# Shaping a nanobody for the strand edge of a STAS domain

A protein surface that mixes exposed backbone, nonpolar side chains and charged groups poses a chemical problem: a binder has to cover the greasy parts while replacing the hydrogen bonds that the polar parts make with water. The site here, on a STAS domain-containing protein from Vibrionaceae, is such a surface, formed by a strand and the helices and loops beside it.

Target sequence: MSEALSLQQLTNGHYCLSGELDRDTVPAFWSRRADWLPSDKQVVLDLSSLKRVDSAGMAMLLHLQQELNDRQQILMLSNTPSQLSVLLQLSNVESLFTDESASVDGE

Starting nanobody sequence: QLQLVESGGGLVQAGGSMRLSCAASGSISGYVVGWHRQAPGKQRELVAAINSRVTVYDDSVKGRFTISRDNTKNTVYLQMNSLKVEDTAVYYCARLRPYGGSDDYWGQGTQVTVSS

A model of the two together, with the target as the first chain:
């Protein structure tokens, strides 16, 4: 029986995300995140087994990063598919968000 | 080619303090930077890491170790207090790309030995 999107722990702190990470799978998978969120301080998520990723899938990974950061955990990706790397670069995530010094404009 | 150079290691008595420094030859801004350690016969393990939003610590060092960075000097620090014999290890500085890729860099390591 195939799973559309699944997360498997490989070793401590290392996880593999497999299947399709897209608009069709993300809503259900994300809604059940209390069941699968890692508790490790530094989480490495291996993406080598993803068959497909779209902008909804990228958005889920960014939300995952935010949720882990809010819990004092760091997310890192490994074996990122080239199409996802392009999407992440176009989103310019390291330079456009979120720390107070970057968002303070004065008047 | 980014280079990471650790300094500050050595021998220290249990209960003592030590500060490690890691100077990068390029920018550390926007990366995950931190310290990992490897004791003899064990796997390399996280000690502390910092990104733009949070700092994280292994439970065994929380409250005793403090990571910090100076982005203008491209330098990462680890202040280690209340050292224990089990903290004995080679300590590695790392600059890691949070979204994958091959731009992960590691220092050559510095020995920290805590004697009882």
């Amino acid at each position: 029986m195939s799973e559309a999107l699944s997360l498997q722990q490989l070793t401590n702190g290392h996880y593999c995300l497999s299947g399709e990470l897209d608009r069709d799978t993300v809503p259900a998978f994300w809604s059940r995140r209390a069941d699968w969120l890692p508790s490790d301080k530094q989480v490495v998520l291996d993406l080598s087994s993803l068959k497909r990723v779209d902008s909804a899938g990228m958005a889920m990974l960014l939300h995952l990063q935010q949720e882990l950061n809010d819990r004092q955990q760091i997310l890192m990706l490994s074996n990122t598919p080239s199409q996802l790397s392009v999407l992440l670069q176009l989103s310019n995530v390291e330079s456009l968000f979120t720390d107070e010094s970057a968002s303070v404009d004065g008047e | 080619q980014l280079q990471l150079v650790e300094s500050g290691g050595g021998l220290v008595q249990a209960g003592g303090s030590m500060r490690l420094s890691c100077a990068a030859s390029g920018s550390i801004s926007g990366y995950v930077v931190g310290w990992h350690r490897q004791a003899p016969g064990k796997q390399r393990e996280l000690v502390a890491a910092i990104n733009s939003r949070v700092t994280v610590y292994d439970d065994s060092v929380k409250g005793r170790f403090t990571i910090s960075r100076d982005n203008t000097k491209n330098t990462v620090y680890l202040q280690m207090n209340s050292l224990k014999v089990e903290d004995t290890a080679v300590y590695y500085c790392a600059r890691l790309r949070p979204y994958g890729g091959s731009d992960d860099y590691w220092g050559q390591g510095t020995q920290v030995t805590v004697s009882s």

Residues are numbered sequentially along each chain, not by an antibody scheme. All structures and effects on binding are computed, so they are plausible guesses rather than measurements.

At the start, the binder's CDR2 gathers around target I74, its CDR3 runs along target L77, and its framework D59 forms a salt bridge with target K41. Each step edits the best design so far.

## The base of CDR3, over target M76

Step 1 is L96Q, replacing a binder leucine that rests on target M76. Set against the starting design, the variant's predicted affinity comes out ahead. The glutamine still covers M76 and adds a hydrogen bond to target Q42, although binder Y99 loses its backbone bond to target T80. Glutamine probably suits this boundary because its methylenes can lie on methionine while its amide reaches a polar neighbor. L96Q is carried forward.

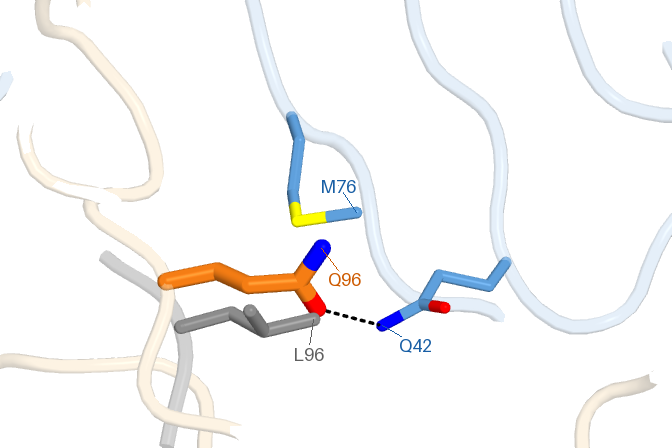
L96Q beside target Q42 and M76, with the old side chain gray, the new one orange and target residues blue. Here and below, any dashes link polar atoms that lie close in one sampled model; only those that persist from model to model count as bonds in the text.

## The CDR loops around the target strand

Step 2 examines V32Y/R53L/Y99H/G100L. Binder V32 covers target I74 and M76, R53 pairs with target D70, Y99 hydrogen-bonds to target Q65 and lies against L77 and L88, and G100 skims the surface. Predicted binding is greatly diminished. The model cannot place the variant reliably, and no single edit can be blamed.

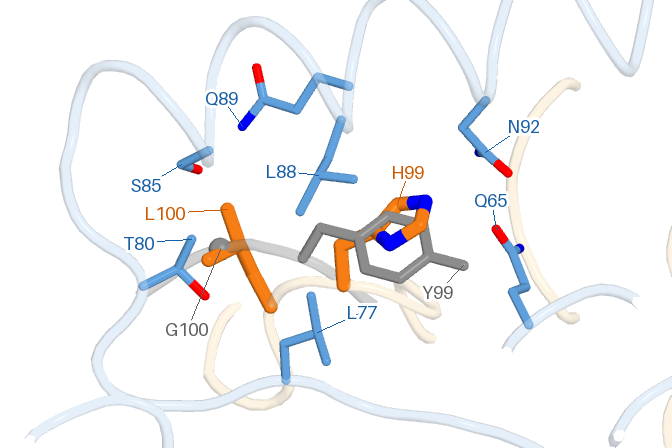
Y99H/G100L among target residues including Q65, L77 and L88.

Step 3, V56W, enlarges a binder valine nestled among target K41, Q72, Q73 and I74. Compared with the best design so far, the prediction is far worse. No dependable complex emerges, which suggests that an indole is too large for the space valine fills.

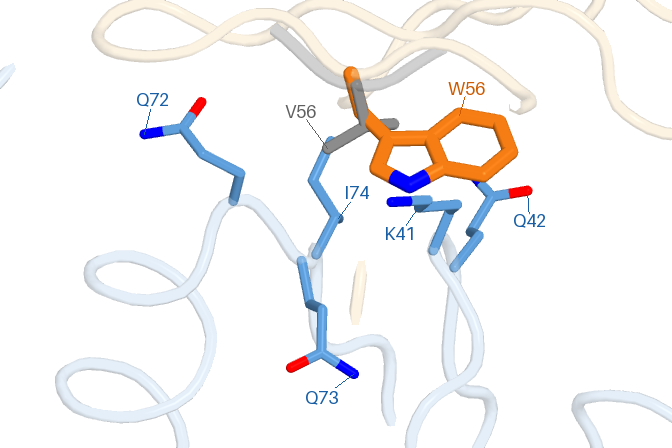
V56W laid onto the earlier design's pose, near target K41, Q72, Q73 and I74.

Step 4 is T55H/V56Y/Q96L/P98M. Binder T55 grazes target Q72, V56 and Q96 sit as described, and P98 makes a main-chain hydrogen bond with target L77. The variant's predicted affinity falls far behind, and its placement is uncertain. Another aromatic at 56 and the reversal of L96Q are both plausible causes, given the earlier single edits.

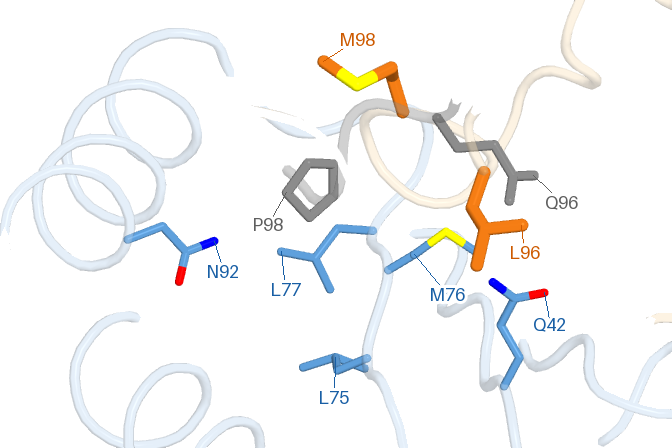
P98M/Q96L laid onto the earlier design's pose, near target Q42, M76 and L77.

Step 5 examines S29Y/G100D. Binder S29 only brushes target L96, while G100 lies loosely by target L77 through T80 and S85. Modelled binding is essentially unaffected. Both new side chains stay at the margin, probably too loosely engaged to matter, though binder Y99 regains its backbone bond to target T80. The edits are not kept.

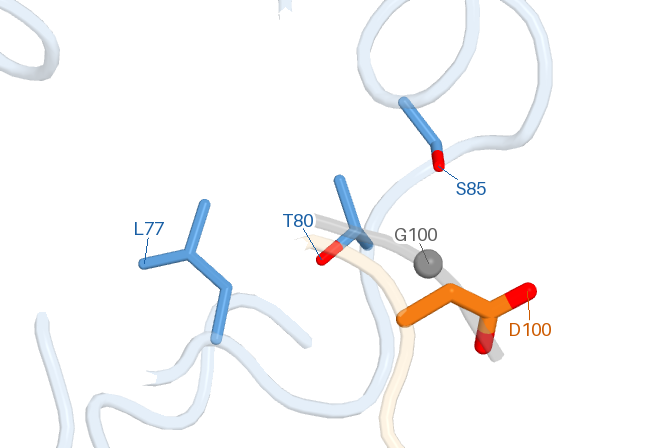
G100D beside target L77, T80 and S85.

Step 6, G30D/G100P, replaces the same CDR3 glycine and a CDR1 glycine in faint contact with target L96. Against the best design so far, the computed result is far worse. With no trustworthy complex, there are no new contacts to inspect. Glycine allows backbone angles that other residues resist, so either loop may have lost a useful shape.

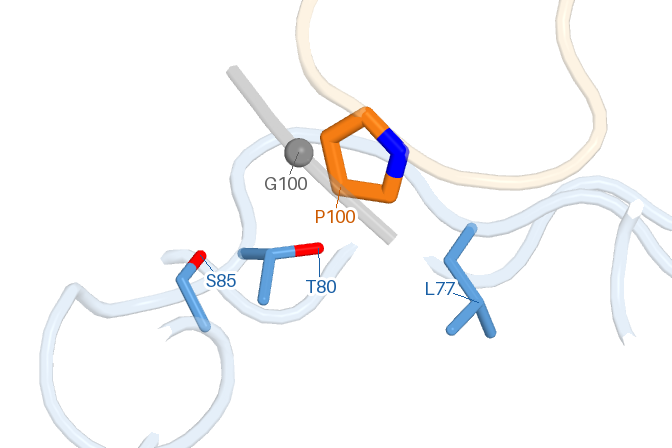
G100P beside target L77, T80 and S85.

## The CDR3 backbone along target L77

Step 7 is V33L/R97S/P98A/D104N. Binder V33 and D104 have no lasting target contact, R97 grazes target L77 and Q89, and P98 bonds to the L77 backbone. The variant's predicted affinity comes out ahead, and all four edits are carried forward.

The binder shifts, with A98 preserving the backbone bond and S97 only skimming the target strand. Binder Y99 recovers its bond to target T80 but leaves L77, and binder Q96 loses its bond to target Q42. Smaller residues may let CDR3 settle differently, but the contacts do not single out a cause.

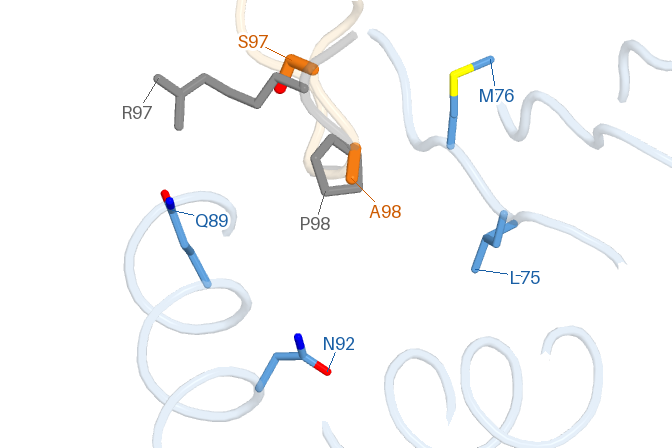
P98A/R97S with target L75, M76, Q89 and N92.

Step 8 examines A98S, at the binder alanine now bonded to target L77. Predicted binding is about unchanged. Serine makes the same bond, as expected of an interaction between main-chain atoms, and its hydroxyl appears to add nothing. Alanine stays.

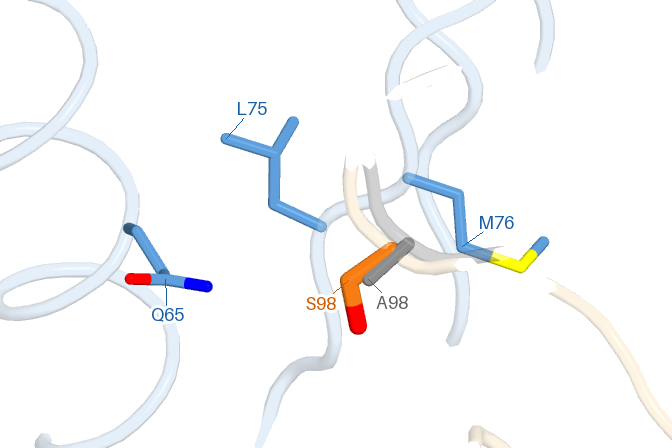
A98S with target Q65, L75 and M76.

Step 9 is Q96T/Y99T. Binder Q96 rests on target M76, while Y99 hydrogen-bonds to target Q65 and N92 and lies against L88 and Q89. Relative to the best design so far, the prediction is worse. T96 still covers target M76. T99 keeps the backbone bond to target T80 and meets F97, but gives up the tyrosine's other contacts, while binder S52 gains a contact with target D99. Threonine's short reach at 99 is a likely cause, though neither edit is tested alone.

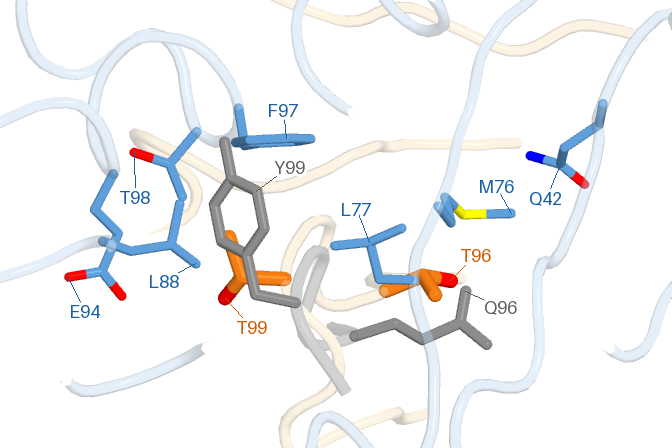
Y99T/Q96T with target residues including Q42, M76, L88 and F97.

## CDR2 and the patch at target I74 and M76

Step 10, S52F, replaces a binder serine that lightly touches target D99, E100 and V104. The variant's predicted affinity comes out even with the best design so far. The ring lies on target L96, but this added nonpolar contact brings no evident benefit, perhaps because it is peripheral. Serine stays.

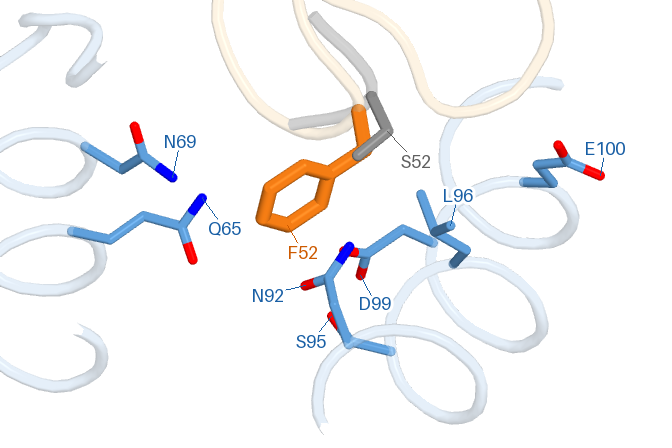
S52F with target residues including L96, D99 and E100.

Step 11 examines A49W, at a binder alanine just within reach of target Q42 and I74. Modelled binding drops sharply. Tryptophan presses on target Q42, I74 and M76, the binder shifts, and its Y99 returns to target L77. The added contacts do not explain the loss, although the bulky ring may force a less favorable overall fit.

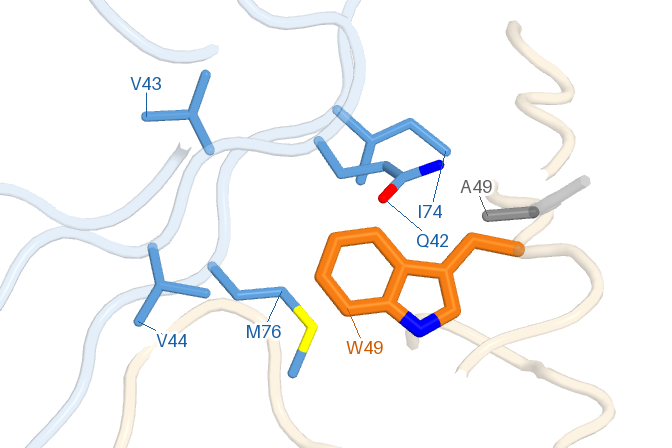
A49W with target Q42, V43, V44, I74 and M76.

Step 12, V32K/Y99P, changes the binder valine over target I74 and M76 and the tyrosine reaching target Q65, L88, Q89 and N92. Against the best design so far, the prediction is far worse.

K32 keeps the valine's contacts and bonds to target Q42, but P99 merely grazes target F97. The binder moves: its A98 loses target L77, its Q96 leaves target M76, and its G100 bonds to the backbone of target F97. Proline may disrupt the strand pairing, and a charge beside the nonpolar patch may also be costly.

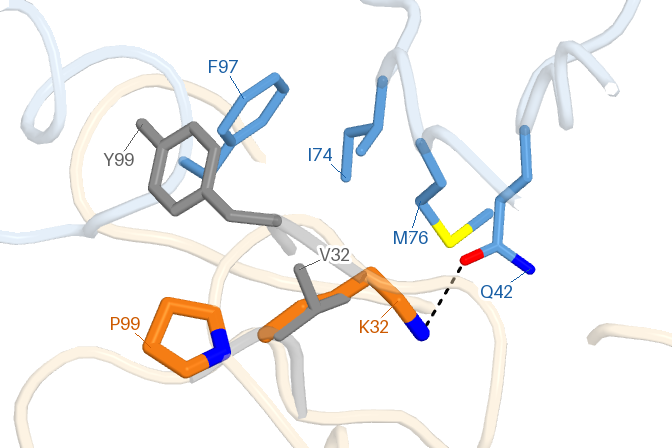
Y99P/V32K, with the old binder laid onto the new pose, near target Q42, I74, M76 and F97.

## The CDR3 tip, between target strand and helices

Step 13 is G100P alone. In the best design so far, this binder glycine shares a backbone hydrogen bond with target L77. The variant's predicted affinity comes out far behind, and no reliable arrangement is found. Proline lacks an amide hydrogen and restricts the backbone, so it probably distorts the loop. That could also account for step 6.

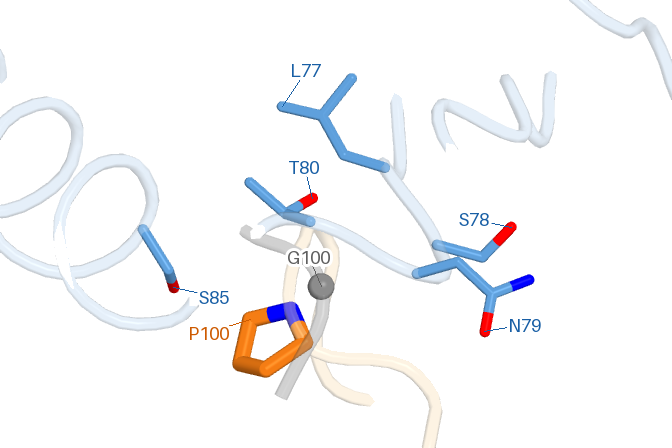
G100P laid onto the earlier design's pose, beside target L77 through T80 and S85.

Step 14 examines G100Y/G101D, changing that same binder glycine and its neighbor, which brushes target S85. Predicted binding is enhanced, and both edits are carried forward.

As the binder shifts, Y100 trades the backbone bond for contact with target S85, L88 and E94, including a hydrogen bond to E94. Binder D101 lies on target S78 and bonds to the N79 backbone, while binder Y99 gains target E94 and F97. The pair probably helps by covering more surface while giving its polar groups partners, though the credit cannot be divided. Evidently position 100 can accommodate bulk.

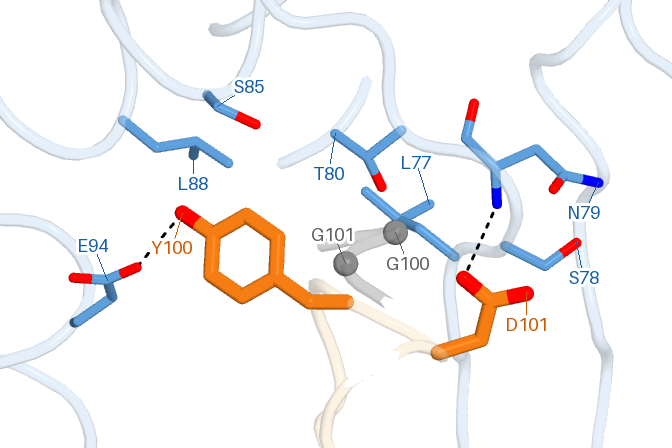
G100Y/G101D with target residues including S78, N79, S85, L88 and E94.

## CDR2 at the charged rim

Step 15 is N51S/R53Y/T55L/Y99R. Binder N51 touches target I74, R53 lies on target N69 and pairs with D70, and T55 grazes target Q72. Binder Y99 bonds to target Q65 amid L88, V93, E94 and F97. Compared with the best design so far, the computed result is far worse.

S51 and L55 keep the old contacts, but Y53 cannot form the salt bridge. R99 retains only the backbone bond to target T80, and binder Y100 loses its bond to target E94. The lost charge pair and aromatic packing are the likeliest causes.

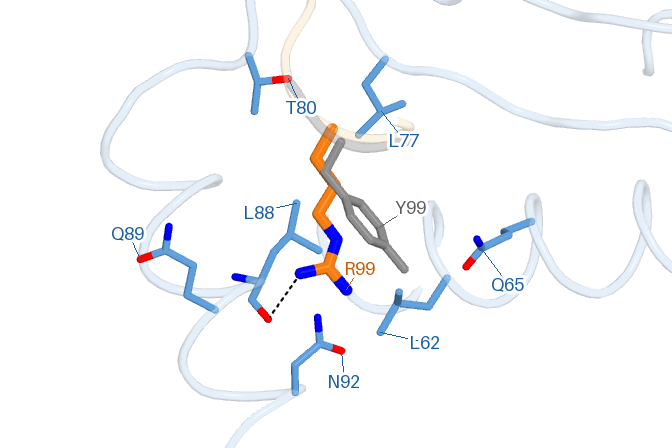
Y99R with target residues including L62, Q65, T80 and L88.

Step 16, Y57R, replaces a binder tyrosine in glancing contact with target K41. The variant's predicted affinity comes out even. Arginine is just as loosely engaged, probably leaving the two positive charges solvated by water. The edit is not kept.

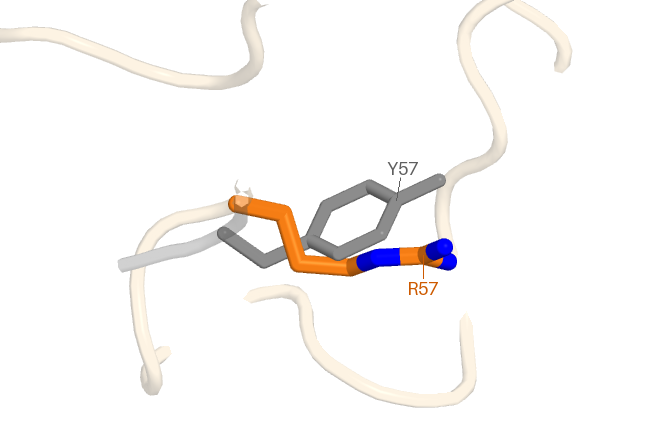
Y57R, with no target residue close enough to be drawn.

## The interface as a whole

The best design overall carries V33L/L96Q/R97S/P98A/G100Y/G101D/D104N. It is predicted to bind far better than the starting nanobody, and its interface is modelled with confidence.

Final sequence: QLQLVESGGGLVQAGGSMRLSCAASGSISGYVLGWHRQAPGKQRELVAAINSRVTVYDDSVKGRFTISRDNTKNTVYLQMNSLKVEDTAVYYCARQSAYYDSDNYWGQGTQVTVSS

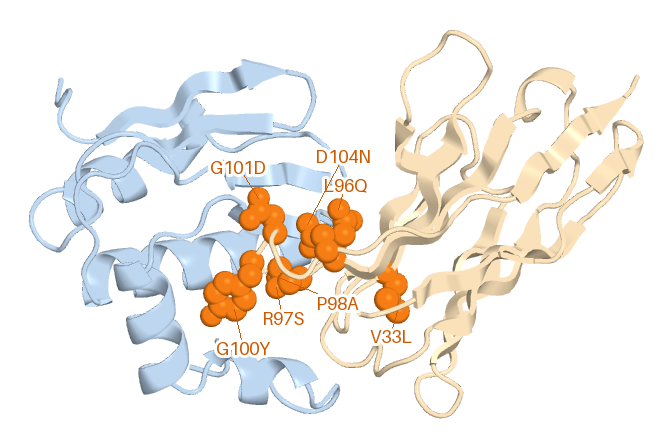
The whole final complex, with the target pale blue, the binder pale orange and side chains that differ from the start as orange spheres.

The predictions favor a CDR3 that pairs with the backbone of target L77 through position 98, where alanine and serine serve equally well. Glutamine is preferred to leucine at binder 96, over target M76. Tyrosine at 99 offers the target helices both a ring and a hydrogen bond, and every variant replacing it fares worse, though always alongside other edits. Tyrosine at 100 and aspartate at 101 together extend the interface to target E94 and N79.

Elsewhere, the favored design keeps compact nonpolar side chains at binder 32, 54 and 56 around target I74, with binder R53 and D59 matching the charges of target D70 and K41. The predictions argue against tryptophan at binder 49 or 56 and proline at 100, and show little return from the peripheral edits tried at 29, 52 and 57.